# Designing a minibinder against an aspartate/glutamate leucyltransferase

The binder covers a surface made of the target's N-terminal segment, an exposed strand edge, a neighbouring hydrophobic patch and a cysteine-containing loop. The target is an aspartate/glutamate leucyltransferase from Alphaproteobacteria, possibly a single domain of it. All structures and outcomes here come from modelling and remain untested by experiment.

Target sequence: MTDQSRTRFPQFYITAPQPCPYLLGRYEKKVFTHLLGDEPVSLNNALTQAGFRRSQNIAYRPACDDCQACVSVRVVVKDFQPGRTFRRILARNADLRSTPQPARATDEQYTLLRRYLDARHAEGGMADMSRLDYVAMVEDTTIATRLFEYRRPDGTLTAAALTDMLDDGLSMVYSFYEPGEPGRSLGTWMVLEHIERARALSLPYVYLGYWVDGSRKMAYKTRFRPLEALTMEGWRAHPAS

Starting binder, 64 residues: MEYYEIRFRDKDGDIYVFRFYADDDDIKVRVKDGFLYIWINGYPFAFPTDKDLEFVEKEKYRER

Initially, binder R19 and Y21 in strand 2 pair through their backbones with target F12 and I14. Binder strands 4 and 5 cover target V31, F52 and R61 through C64. Each design makes replacements in the template, the best binder so far, and is compared with it.

## Design 1: I15R, A22E, P44L

Predicted binding is greatly reduced, and no reliable complex emerges. In the template, binder I15 touches target R6, A22 touches target I14, and P44 meets target R61, T231 and M232. Arginine near arginine, a charge beside isoleucine, or the loss of proline's rigidity could each be responsible.

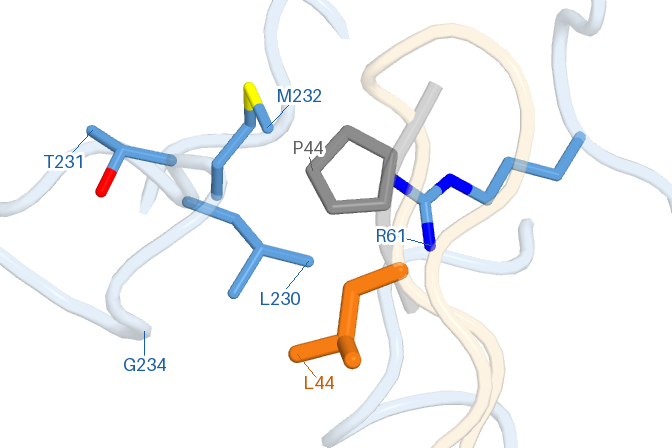
P44L near target R61, T231 and M232, with the old side chain gray, the new one orange and target residues blue. Here and below, any dashes link polar atoms that lie close in one sampled model; the text follows the consensus of the predictions, so the two can differ.

## Design 2: F45W

Predicted binding is essentially unchanged, so the template stays. In binder strand 5, tryptophan keeps phenylalanine's contacts with target F52 and R61 and trades A50 for F12 and V31. A few contacts elsewhere disappear, possibly offsetting any gain from the larger ring.

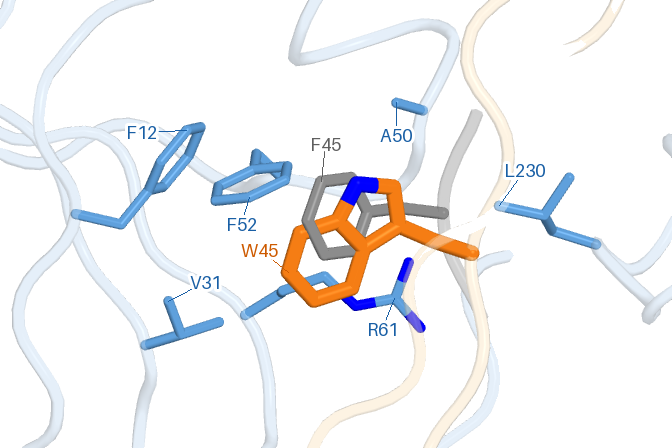
F45W among target F12, V31, A50, F52 and R61.

## Design 3: Y21W

This replacement is expected to reduce affinity sharply, and the model cannot place the binder with confidence. Binder Y21 lies against target Q11 and Y13 while its backbone bonds to F12 and I14. The bulkier indole may not fit without disturbing that pairing.

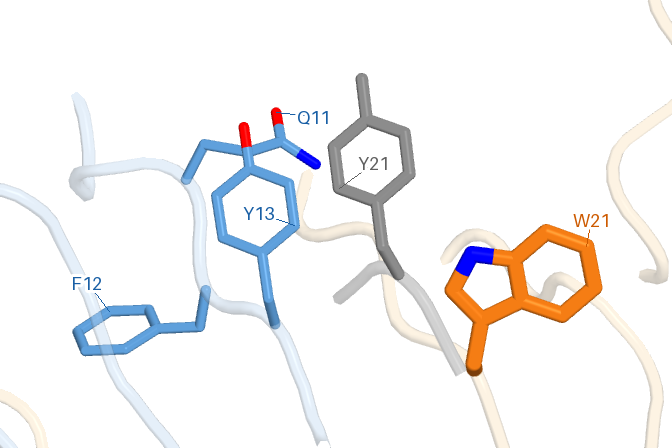
Y21W beside target Q11, F12 and Y13.

## Design 4: Y21M, N41D, F47M

The modelled interface deteriorates severely, leaving no dependable binding mode. Methionines remove the binder rings that met target Q11 and Y13 (position 21) and target F12 and L47 (position 47). Binder N41 hydrogen-bonds to target D65 and the A63 backbone, where aspartate would probably be repelled. These effects cannot be separated.

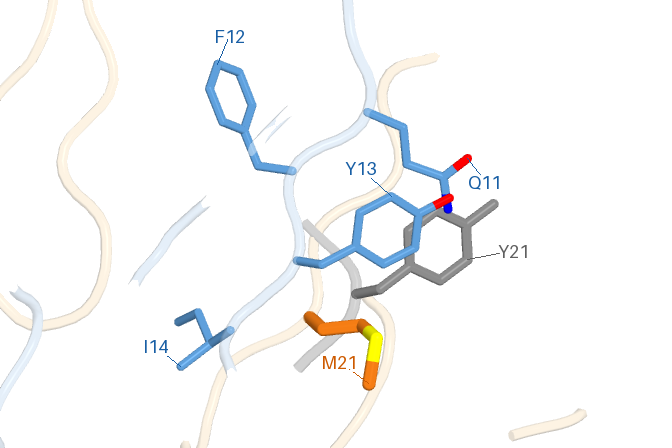
Y21M alongside target Q11 through I14.

## Design 5: D25K

Predicted binding is much reduced, with no convincing placement of the binder. Its loop residue D25 touches target I14 and forms a salt bridge with K29, although target D65 is also near. Lysine might suit D65, but repulsion from K29 and loss of the bridge seem to matter more.

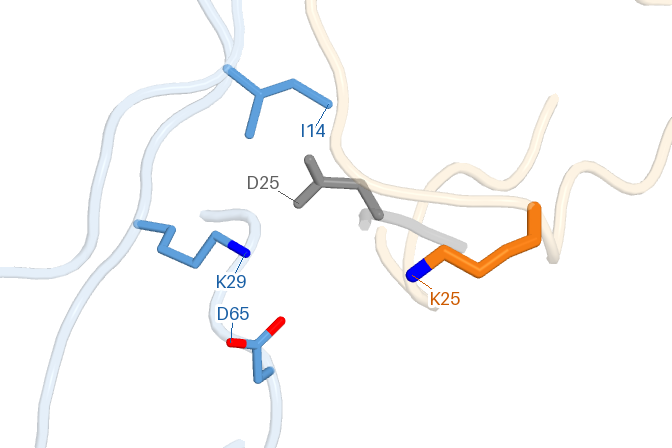
D25K near target I14, K29 and D65, with the variant laid onto the earlier design's pose.

## Design 6: D14E, V17I, Y43N

The modelled interface improves, and this becomes the template. Binder D14 had no steady contact, whereas the longer E14 hydrogen-bonds to target T7. Binder V17 only grazed the target, but I17 meets R6 and R8 and pairs with the T7 and F9 backbones, apparently extending the strand pairing.

Binder N43 gives up most of tyrosine's broad coverage of the cysteine loop, keeping target A63 and the backbone bond to C67 while adding one to C64. No single replacement can take the credit.

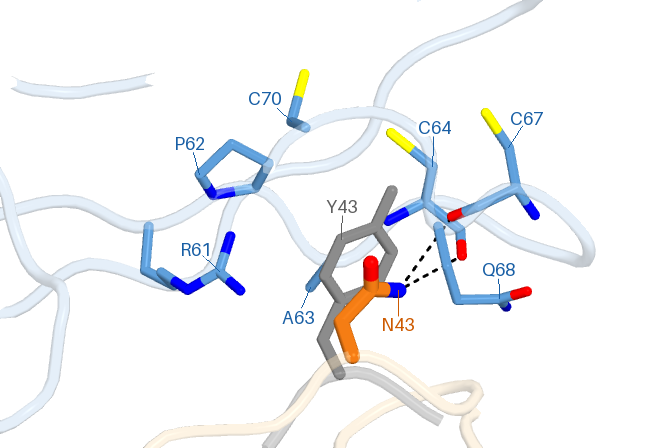
Y43N against target P62, A63, C64 and C67.

## Design 7: F18L

A large improvement in predicted binding makes this the new template. Like phenylalanine, leucine in binder strand 2 contacts target F9 and F12. The gains lie elsewhere: binder I27 reaches target I14, F45 reaches target F12, and F47 reaches target P10, though binder Y37 leaves target E233. The smaller side chain may let its neighbours settle closer.

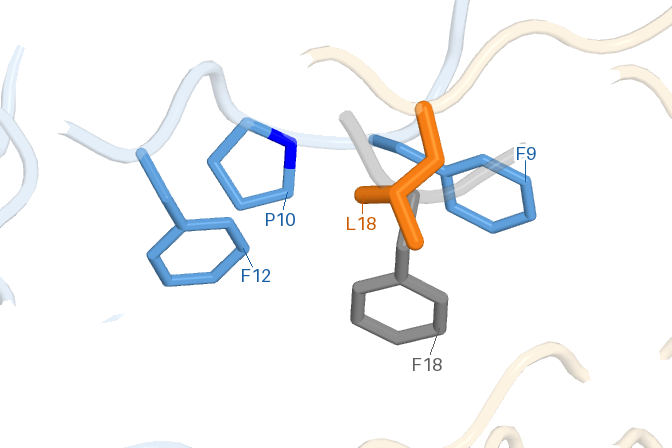
F18L next to target F9, P10 and F12.

## Design 8: P44D, F45A, F47W

Together these are expected to reduce affinity greatly. Binder D44 keeps proline's contacts and adds a hydrogen bond to the target M232 backbone, while W47 adds target F12 and a bond to the R8 backbone. Binder A45, however, retains only target R61, losing F12, A50 and F52. Uncovering that hydrophobic patch plausibly outweighs the new bonds.

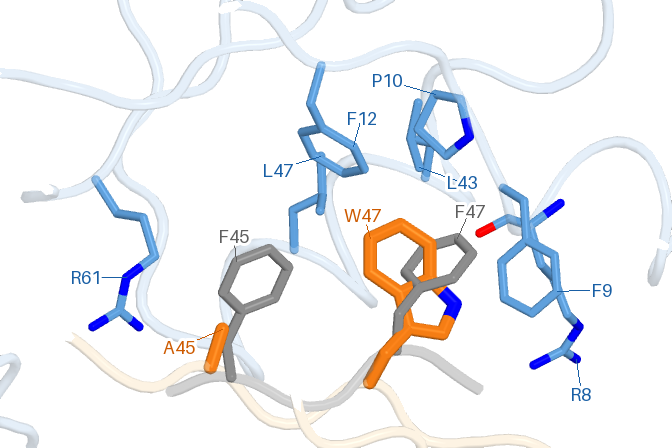
F47W and F45A near target R8, F9, F12, L47 and R61.

## Design 9: L18Y, F45M, L53F

Predicted binding is reduced. Binder Y18 keeps target F12 but loses F9, and F53 in a binder loop also loses leucine's contact with F9. Binder M45 holds only target F52 of the ring's former partners. Thinner coverage of both F9 and the F52 patch may explain the decline.

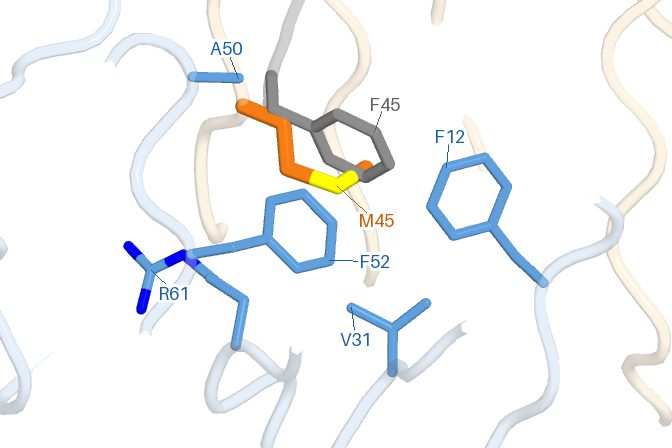
F45M facing target F12, A50, F52 and R61.

## Design 10: D25V

The modelled interface deteriorates markedly. Binder V25 still touches target I14 but cannot form the salt bridge with K29, and several hydrophobic contacts elsewhere vanish. Removing the like charge near target D65 apparently fails to compensate.

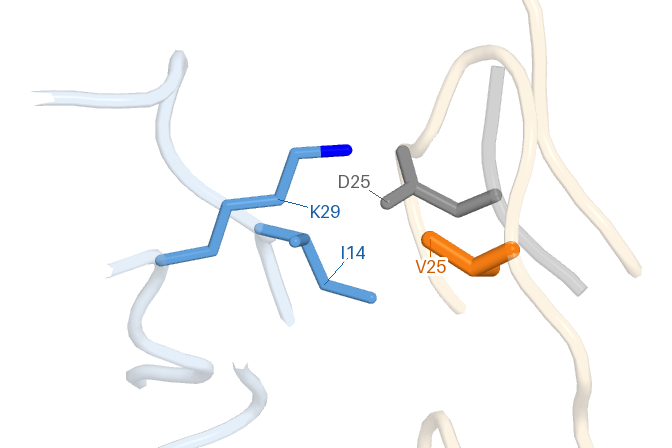
D25V beside target I14 and K29.

## Design 11: N43L, F45I

Here too, predicted binding is strongly reduced. Binder L43 stays against target A63 but lacks asparagine's hydrogen bond to the C64 backbone. Binder I45 keeps target F52 and loses F12, A50 and R61. Either loss could matter, and the second suggests that hydrophobicity without a broad ring is insufficient.

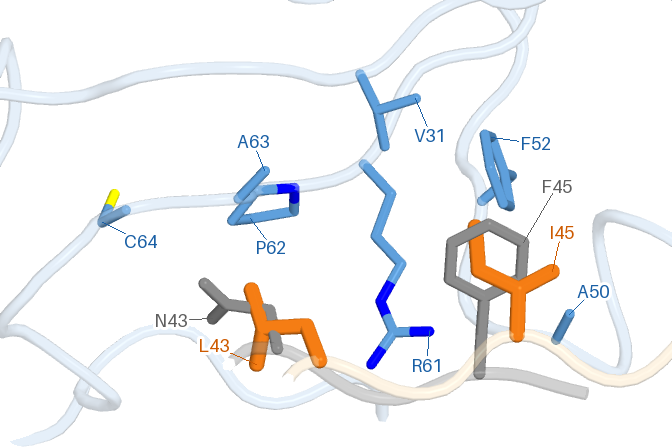
F45I and N43L near target F52, R61, A63 and C64.

## Design 12: I27L, I40W, P48W

Affinity is expected to fall steeply, and the model finds no trustworthy complex. In the template, binder I27 touches target I14, P48 touches target A46, and I40 sits among target I14, V31 and A63. Tryptophan may overcrowd that last site, though its effect is not isolated.

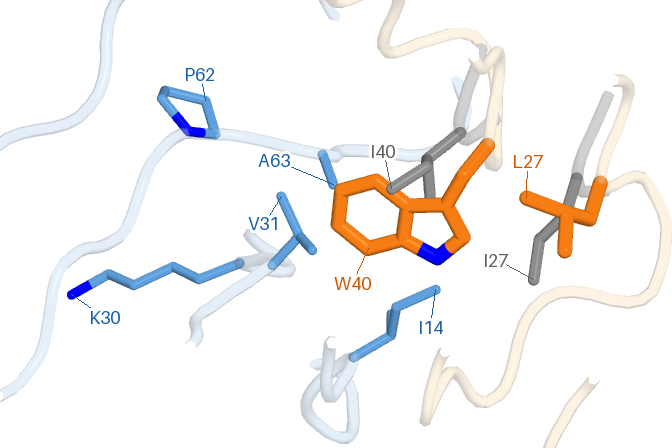
I40W and I27L near target I14, V31 and A63, with the variant laid onto the earlier design's pose.

## Design 13: F45W, F47L

This pair is expected to enhance affinity and is carried forward as the template. Binder W45 keeps target F12, F52 and R61 but loses A50. Binder L47 exchanges target F9, P10, L43 and L47 for F12.

These narrower contacts do not explain the gain. F45W alone made little difference on an earlier template, so leucine may make room for the indole, or the intervening replacements may have changed its fit.

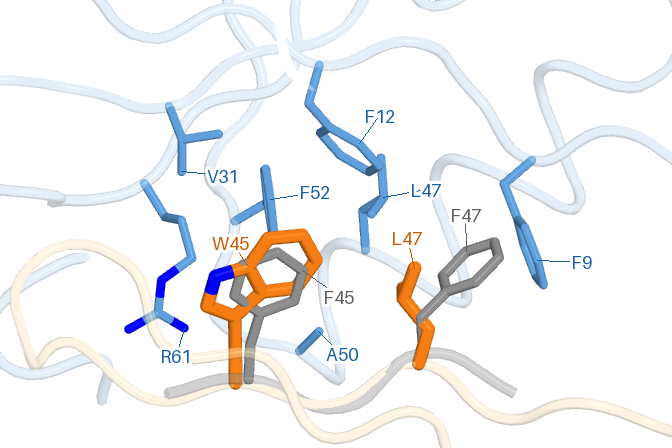
F45W and F47L around target F9, F12, L47 and F52.

## Design 14: D25V

On the updated template, predicted binding is again reduced. Binder V25 only brushes target I14 and K29, and the salt bridge is gone. Binder N41 and P44 also lose hydrogen bonds to target A63 and R61, which new contacts with target C67 and Q68 do not appear to offset.

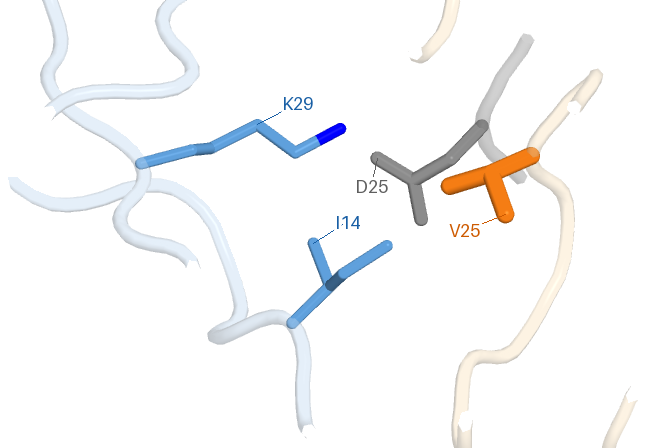
D25V near target I14 and K29.

## Design 15: D25I, I27L

The modelled interface deteriorates substantially. Binder I25 touches target I14 but offers K29 no charge, while L27 in strand 3 loses isoleucine's contact with I14. Both may contribute, and the result fits the other replacements of D25.

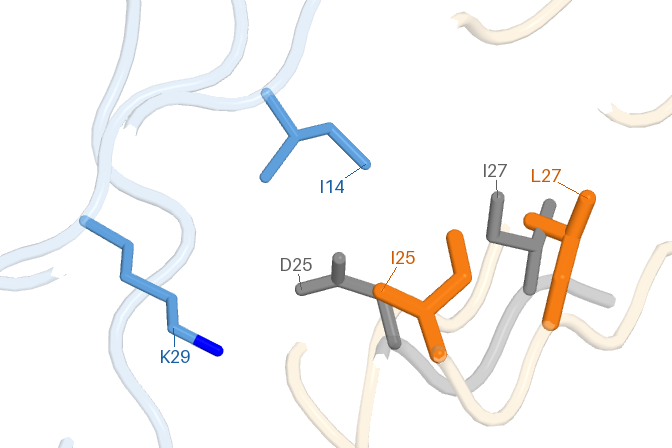
D25I and I27L beside target I14 and K29.

## The best design and what the target wants

Design 13 is the best overall, carrying D14E, V17I, F18L, Y43N, F45W and F47L. Its interface is modelled with confidence, and predicted binding is greatly improved over the start.

Final binder: MEYYEIRFRDKDGEIYILRFYADDDDIKVRVKDGFLYIWINGNPWALPTDKDLEFVEKEKYRER

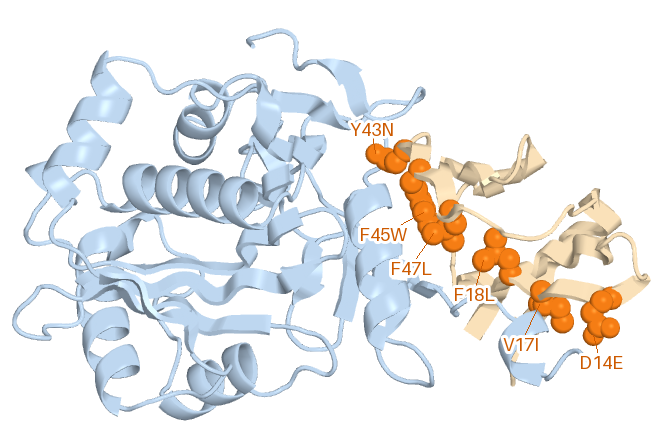
The final complex, with the target pale blue, the binder pale orange and side chains that differ from the start as orange spheres.

The predictions favor backbone pairing from binder I17, R19 and Y21 to target F9, F12 and I14, with tyrosine retained at 21. Around target F9 and F12, they favor leucine at binder 18, the clearest isolated gain. Binder 45 appears to need an aromatic ring against target F52 and R61, best seen as tryptophan paired with leucine at 47.

Near target I14, the favored binder residues are isoleucines at 27 and 40 and aspartate at 25, which bridges to target K29. Asparagines at binder 41 and 43 supply hydrogen bonds to the cysteine loop, although these positions, like 27 and 40, changed only in combinations.

The predictions argue against lysine or hydrophobic residues at binder 25, tryptophan at 21 and, less certainly, nonaromatic residues at 45 or extra bulk at 40.